# Fitting a minibinder to a patch of leucines and charges

How does a small protein cover exposed leucines while accommodating the charged side chains around them? That is the problem posed by this site on a nucleotidyltransferase domain-containing protein, where a helix and a neighbouring strand mix greasy, acidic and basic groups.

Target sequence: MIEQRFKLDKREKQKIRGILKEAIATIEEVEFAYIYGSFQEDCGFHDIDVAVYLSQTDDADPLKYELSLASMLERRIRFPVDVRVLSYNHAPNSFRYEVTRGEVVFSRNEELRFGFVERTWREYLDYKPVAEYILQELVDAT

The binder has 66 residues and meets the site mainly through its first helix and third strand.

Starting design: NRRRVMARVERILNRARRKLEEYGEEYRSIKYVLEPIDDDDDDDDYVLIIVIVYPNGKFLVIILFI

Co-folded model of the target and the binder:
């Protein structure tokens, strides 16, 4: 109905990655960006999912920024793009964990990016075992 | 040209609705204005102005070049 699925070969995807990298590089406030979701897979995709980390993460409303950046990227690559702002406040830890296991398309500040990944993975892995332990304790107490 | 841009507008509006739902934000309505950019180019460039109206009467304006 409103969902068109695209299938591209590796060469076309590499061209898109190059265009994304160049476009994102012109945006001074983006420290790094990831590609995630089905664009990375062979099964086809509806949108190119891009996650960006901004140097000023205190912005109150990511909706405006996400729609604006998606519109600009779509004009450059000519495929639908969905943008998500990565921040400790606006993105759940499980989402950040999934994204940071994805493909880095651009980085202006590798030290910052590694710190973000390190914190995200530590928080996710520490939380997950604790959450599972608490749930198991609750079940066992019955 | 205008048919193509209307398809993009609808996709953008649907994306905005999904993001509002993901962020748990209630809204009263989403309105929009679509205006062509007057220039000598044969490119069909448009300005999309999105207005999100919240239940308390406040609103958010988003200006996109598409």
């Amino acid at each position: 109905m409103i969902e068109q699925r695209f299938k591209l070969d590796k060469r076309e995807k590499q061209k898109i990655r190059g265009i994304l990298k160049e476009a994102i590089a012109t945006i001074e406030e983006v420290e790094f960006a990831y590609i995630y979701g089905s664009f990375q897979e062979d099964c086809g995709f509806h949108d190119i999912d891009v996650a960006v980390y901004l140097s000023q993460t205190d912005d109150a409303d990511p909706l405006k920024y996400e729609l604006s950046l998606a519109s600009m990227l779509e004009r450059r690559i000519r495929f639908p793009v969905d943008v998500r702002v990565l921040s400790y406040n606006h993105a759940p830890n499980s989402f950040r964990y999934e994204v940071t296991r994805g493909e880095v398309v651009f980085s202006r500040n590798e030290e910052l990016r590694f710190g973000f990944v390190e914190r995200t993975w530590r928080e996710y892995l520490d939380y997950k075992p604790v959450a599972e332990y608490i749930l198991q304790e609750l079940v066992d107490a019955t | 040209n205008r048919r193509r841009v209307m398809a993009r507008v609808e996709r953008i509006l649907n994306r905005a609705r999904r993001k509002l739902e993901e962020y748990g934000e209630e809204y009263r309505s989403i309105k929009y204005v679509l205006e062509p950019i007057d220039d000598d180019d044969d490119d069909d460039d448009y300005v999309l102005i999105i207005v999100i109206v919240y239940p308390n009467g406040k609103f958010l304006v988003i200006i996109l070049f598409i």

Nothing here is measured: both the structures and the effects on binding come from computational prediction. Each round makes several replacements in the running best, and only an improvement is carried forward.

## Round 1: L60K, F65L

Problem: On the binder's third strand, L60 grazes target D61 and L63, while F65 makes a backbone hydrogen bond to target S71. What is your verdict on L60K with F65L?

Solution: Favourable; predicted binding rises, and this becomes the running best. K60 forms a salt bridge with target D61, while L65 keeps the hydrogen bond and rests against target R75. Either new contact could explain the gain.

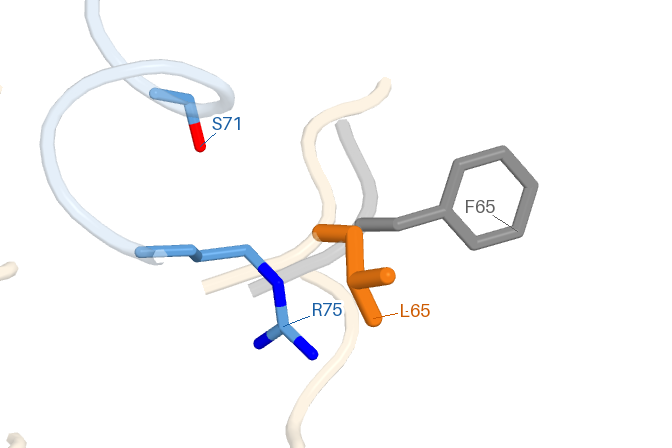
F65L beside target S71 and R75, with the old side chain gray, the new one orange and target residues blue. Here and below, any dashes link polar atoms that lie close in one sampled model; only those that persist from model to model count as bonds in the text.

## Round 2: V5G, R15A, E25R

Problem: R15, on the binder's helix, forms salt bridges with target D47, E74 and D82, lies against L67 and D82, and hydrogen-bonds to the V81 backbone. Binder V5 and E25 make no lasting contact. Should V5G, R15A and E25R keep, gain or lose binding?

Solution: They are expected to lose a great deal, and no reliable bound arrangement emerges. Alanine may be too short to reach the target, though glycine could also destabilize the helix.

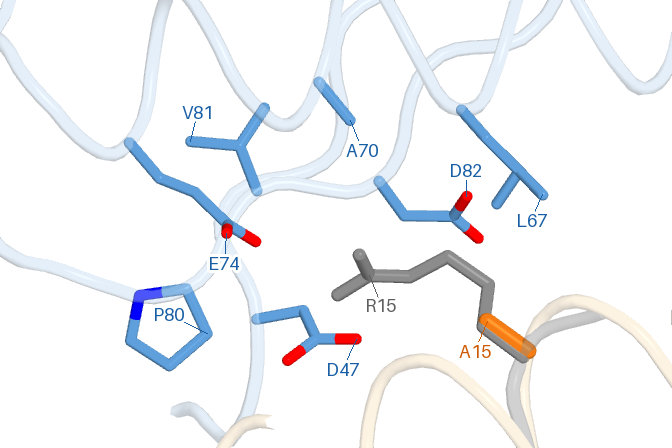
R15A overlaid on the earlier pose, near target D47, L67, E74 and D82.

## Round 3: E10P, R15K, K60L

Problem: Binder E10 brushes target M1, R15 reaches the acidic cluster, and K60 pairs with target D61. Weaker or stronger with E10P, R15K and K60L?

Solution: Weaker, in the prediction. K15 still reaches target L67, E74 and V81, but not D47 or D82. The D61 bridge also goes, although binder R8 picks up target E74. The lost pairings and a proline within the helix are all plausible costs.

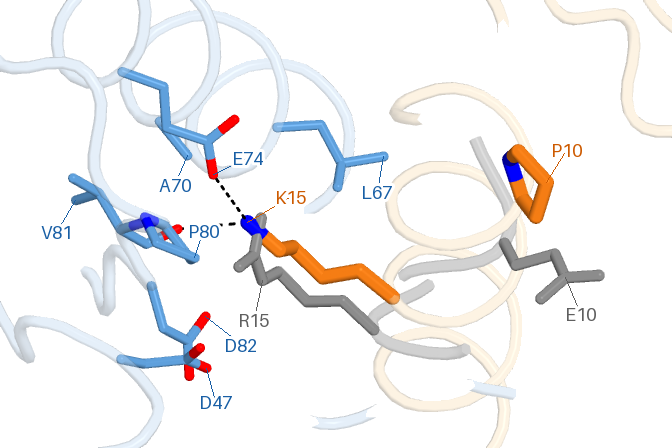
R15K and E10P, with target D47, L67, E74 and D82.

## Round 4: R15T, L34V, D38T

Problem: R15T shortens the binder side chain that pairs with target D47, E74 and D82. L34V and D38T alter strand and loop positions without steady target contacts. How would you judge the set?

Solution: Neutral; computed binding is about flat, so the running best stays. T15 touches only target L67, and binder R8 again pairs with target E74. The salt bridges at position 15 seem dispensable, perhaps because R8 partly compensates.

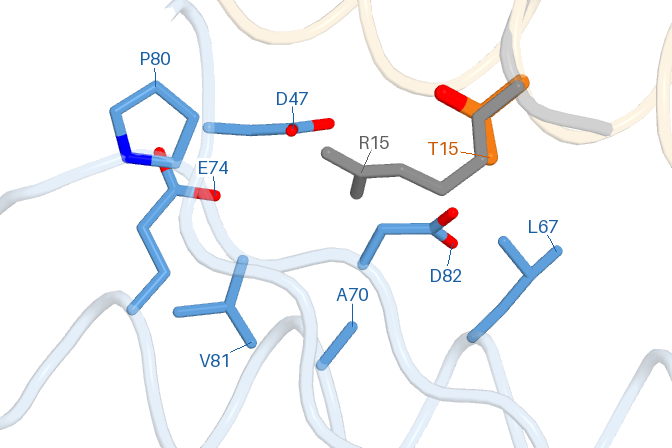
R15T among target D47, L67, E74 and D82.

## Round 5: V47I, F59Q, V61P

Problem: In the binder's strands, V47 and F59 have no steady target partner, while V61 makes a backbone hydrogen bond to target K64. Would you expect V47I, F59Q and V61P to keep, gain or lose binding?

Solution: A gain is predicted, and all three enter the running best. None of the new residues holds a target contact, and the backbone bonds to target K64 and S71 disappear. The contacts do not explain this improvement.

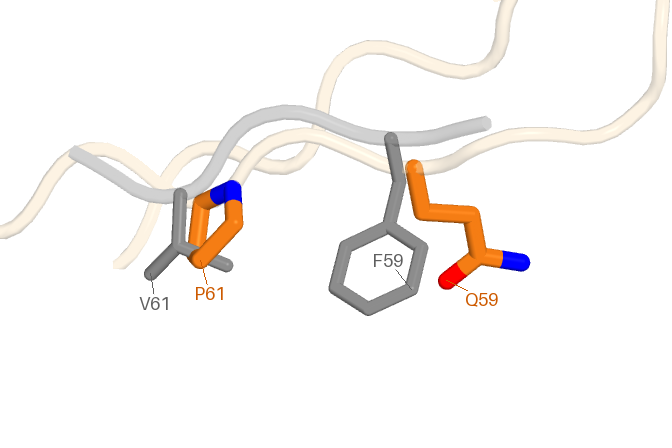
V61P and F59Q, with no target residue near enough to draw.

## Round 6: R11K, R15K

Problem: On the binder's helix, R11 leans on target P80 and R15 spans the acidic cluster. Is binding weaker or stronger with R11K and R15K?

Solution: Much weaker, as modelled. K11 lets go of target P80, and K15 loses target D47 and D82. Charge is unchanged, so the likely difference is lysine's shorter reach and lack of arginine's broad, flat tip, at either position or both.

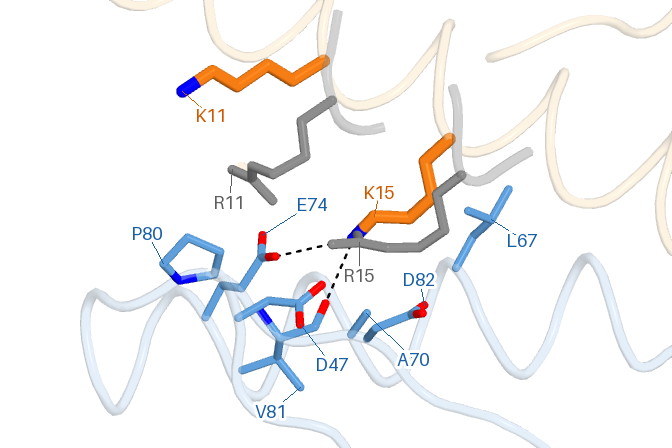
R15K and R11K near target D47, E74, P80 and D82.

## Round 7: R3P, E25R, K60L

Problem: Binder R3, early in the helix, and E25, in a loop, have no steady contacts, whereas K60 pairs with target D61. What verdict do R3P, E25R and K60L deserve?

Solution: Neutral; predicted binding hardly moves. L60 only skims target D61, but R25 takes over the salt bridge, which may offset the loss.

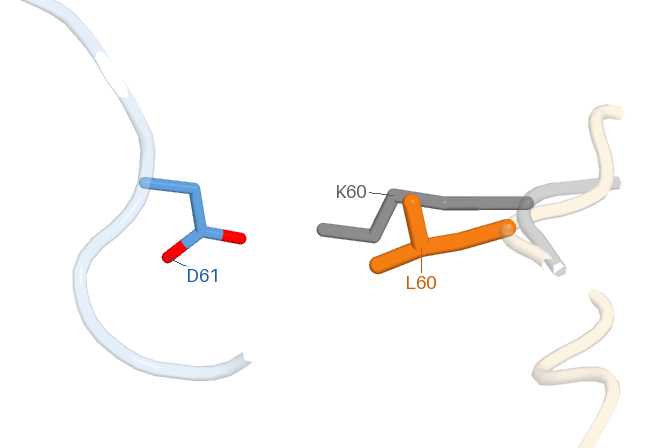
K60L beside target D61.

## Round 8: E25R, K60L

Problem: E25R and K60L again change the binder's free loop residue and its partner for target D61, now with R3 intact. Is binding kept, gained or lost?

Solution: It is expected to be kept, leaving the running best unchanged. R25 again bridges to target D61, suggesting that this acid accepts a positive partner from either position. Comparison with round 7 implies that R3P matters little.

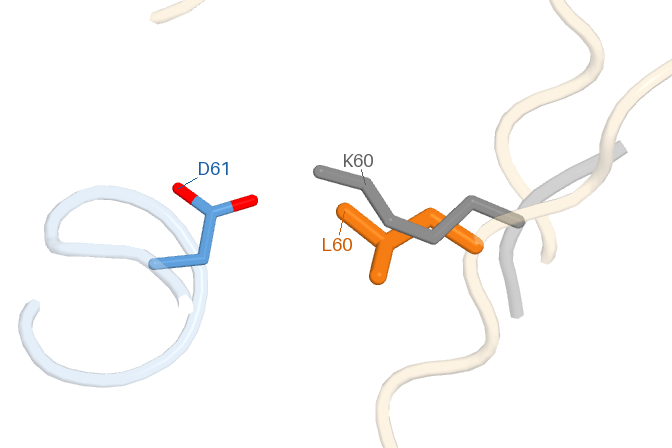
K60L with target D61.

## Round 9: V53I, K60L

Problem: Binder V53, on the second strand, has no steady target contact, and K60 bridges to target D61. Weaker or stronger with V53I and K60L?

Solution: Predicted binding is weaker. L60 merely grazes target L63, and binder Y23 loses target L63 and H90. With no R25 to step in, the missing bridge is the likely cause, though V53I may contribute.

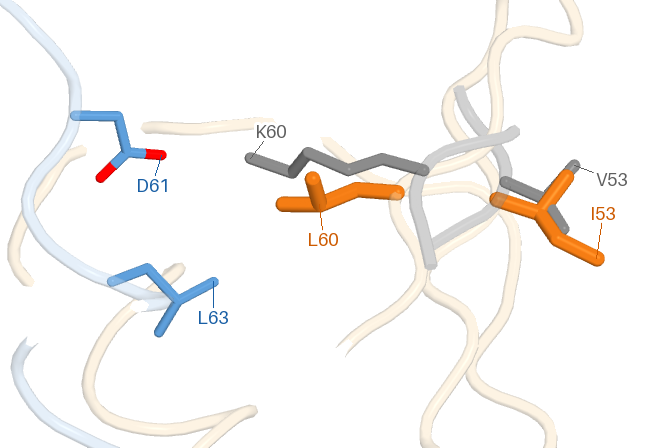
K60L and V53I, with target D61 and L63.

## Round 10: L65W, I66S

Problem: At the binder's tail, L65 rests on target R75, and I66 lightly touches target S71 and R75. How do you rate L65W with I66S?

Solution: Unfavourable; modelled binding falls. W65 just brushes target S71, S66 makes no lasting contact, and binder D45 loses its salt bridge to target R75. The bulky indole may fit this corner poorly.

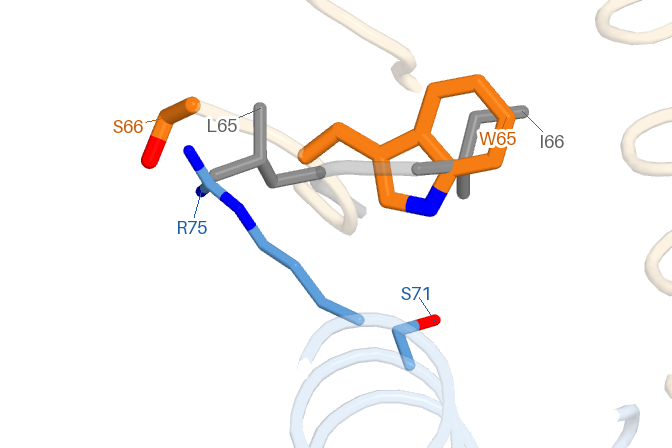
L65W and I66S near target S71 and R75.

## Round 11: R15A, I52V

Problem: Binder R15 covers target L67 and reaches the nearby acids, while I52, on the second strand, presses against target L63. Will R15A with I52V keep, gain or lose binding?

Solution: A large loss is predicted, and the binder cannot be placed with confidence. Both replacements trim side chains that cover target leucines, so lost packing is a reasonable guess.

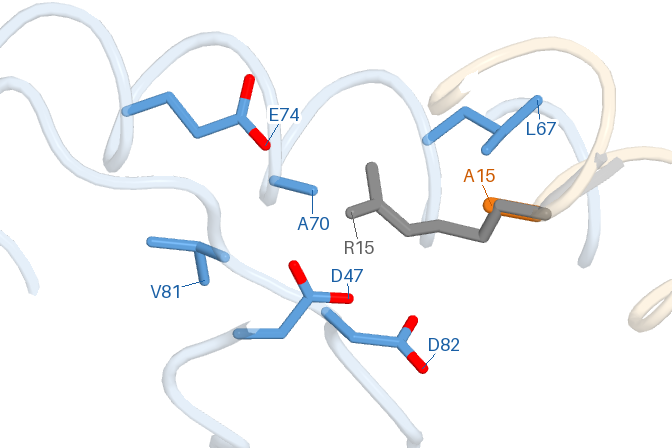
R15A superimposed on the earlier pose, with target D47, L67, E74 and D82.

## Round 12: L20I, I52T, L65A

Problem: Binder L20 and I52 both sit against target L63, and L65 against target R75. Do L20I, I52T and L65A make binding weaker or stronger?

Solution: Far weaker, by prediction. I20 still meets target L63, but the smaller, polar T52 does not, and A65 scarcely reaches target S71 and R75. Thinner nonpolar packing at either place probably contributes.

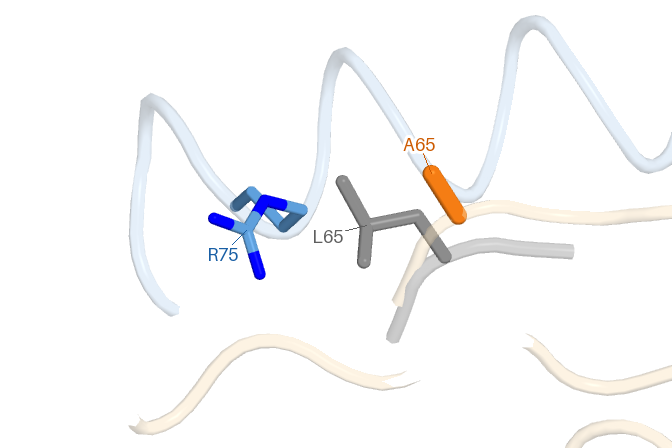
L65A beside target R75.

## Round 13: R15M, E22D, V33S

Problem: Binder R15 contacts target L67, V81 and the acidic cluster, and E22, further along the helix, pairs with target R84. Binder V33 has no steady target contact. Your verdict on R15M, E22D and V33S?

Solution: Favourable; computed binding goes up, and all three join the running best. M15 lies against target L67 and D82 without arginine's polar bonds, D22 keeps the R84 bridge, and S33 stays unengaged. Flexible, greasy methionine may suit the leucine surface, but its effect is not isolated.

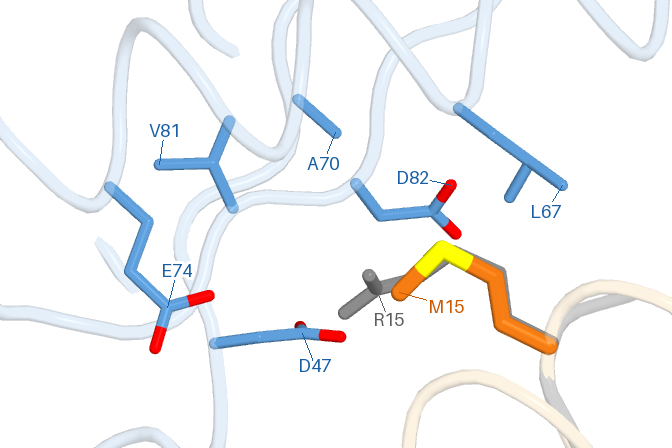
R15M among target D47, L67, E74 and D82.

## Round 14: E10M, I30V

Problem: Binder E10 rests against target M1, while I30, on the first strand, has no steady target partner. Do you expect E10M and I30V to keep, gain or lose binding?

Solution: Predicted binding stays about level, so neither is adopted. Neither new residue holds on to the target, suggesting that the M1 contact is worth little.

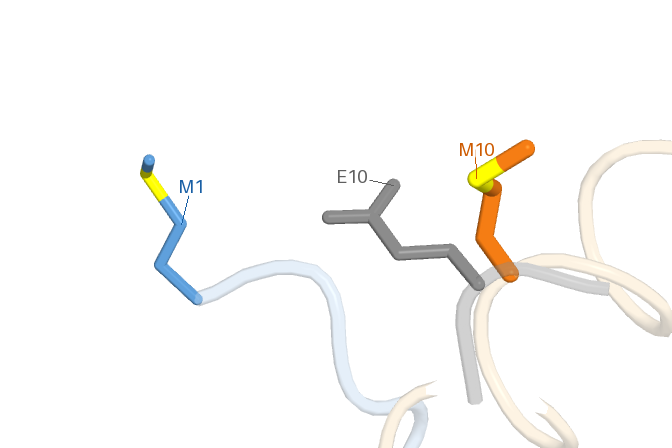
E10M with target M1.

## Round 15: A7L, K19S, L64Y

Problem: Binder K19 lies along target L63, E66 and L67, bridges to E66 and D82, and hydrogen-bonds to the V83 backbone. Binder L64 covers target L67 and S68, while A7 is unengaged. Weaker or stronger with A7L, K19S and L64Y?

Solution: Much weaker in the prediction, with no dependable bound structure. Serine lacks lysine's reach and charge, and tyrosine may crowd the target helix, but the blame cannot be apportioned.

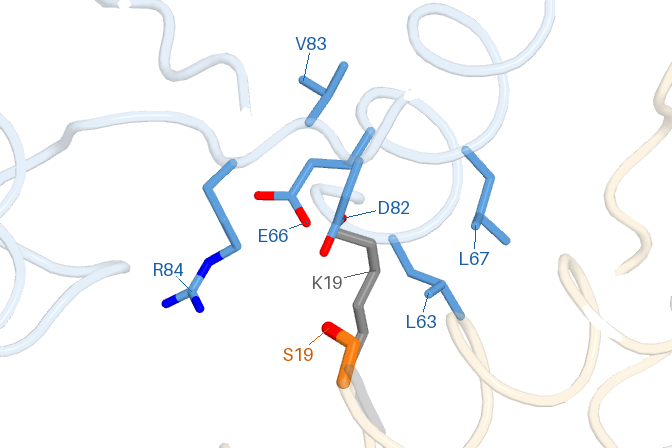
K19S overlaid on the earlier pose, with target L63, E66, L67, D82 and V83.

## Round 16: R18K, D45Q, I62L

Problem: The binder's helical R18 pairs with target D82, its loop residue D45 pairs with target R75, and its I62 nestles against target L63 and K64. How would you judge R18K, D45Q and I62L?

Solution: Strongly unfavourable for predicted binding. K18 disengages, Q45 touches target R75 without a charge pair, and L62 keeps the old partners. Binder K60 and L65 also lose packing. The broken salt bridges seem the likeliest cost.

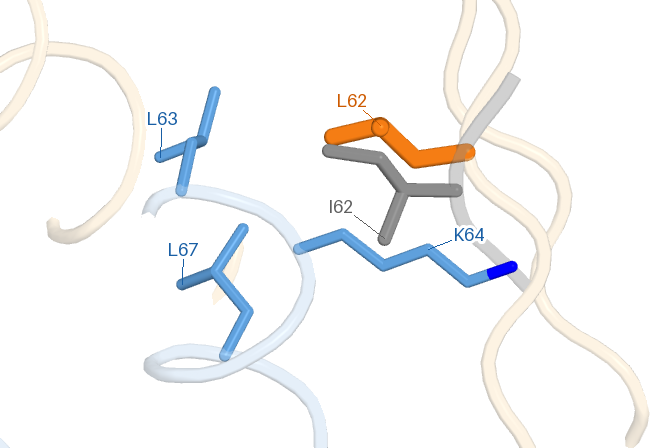
I62L beside target L63, K64 and L67.

## Round 17: R18E, D45H

Problem: R18E and D45H replace the binder's salt-bridge partners for target D82 and R75. Is binding likely to be kept, gained or lost?

Solution: A heavy loss is expected, and no convincing complex emerges. E18 would put a negative charge near target D82, while histidine offers none to target R75. Either mismatch could be responsible.

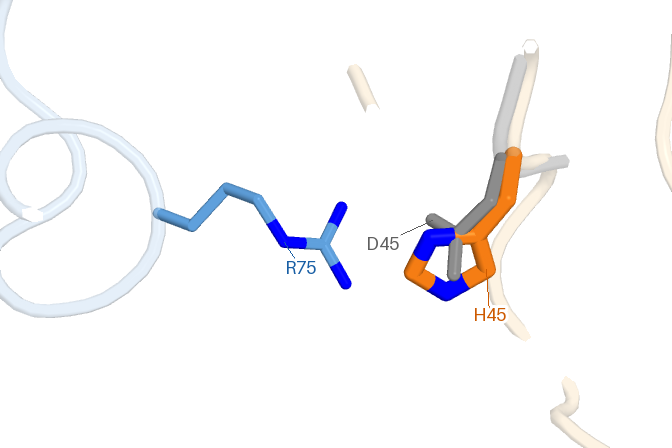
D45H superimposed on the earlier pose, beside target R75.

## The best design

The round 13 design is the overall best, carrying R15M, E22D, V33S, V47I, F59Q, L60K, V61P and F65L. It is predicted to bind far better than the start, with a confidently modelled interface.

Final design: NRRRVMARVERILNMARRKLEDYGEEYRSIKYSLEPIDDDDDDDDYILIIVIVYPNGKQKPIILLI

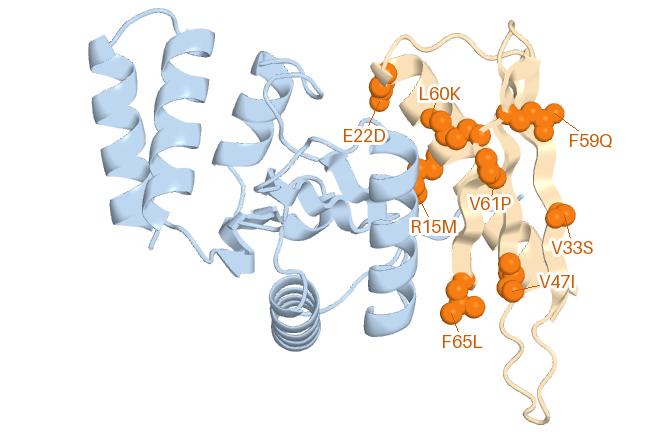
The final complex, with the target pale blue, the binder pale orange and side chains that differ from the start as orange spheres.

## What this target wants

The predictions favor nonpolar cover for the target's leucines: binder L20, Y23, I52 and I62 on L63, and binder M15 and L64 on L67. Position 15 needs no charge, since methionine and threonine both appear in variants that match or beat their arginine parent. Binder K19 suits both sides of the site's chemistry, laying its carbon chain over the leucines while pairing with target E66 and D82.

Around that centre, they favor complementary charges: binder R18 for target D82, D45 for target R75, an acid at 22 for target R84, and K60 or R25 for target D61. Binder R11 against target P80 and L65 against target R75 add packing at the edges.

They argue against alanine or lysine at binder position 15, shrinking 19 or 52, very large or very small residues at 65, and leaving target D61 or R75 without a charged partner. Each warning is an inference from replacements made in combination.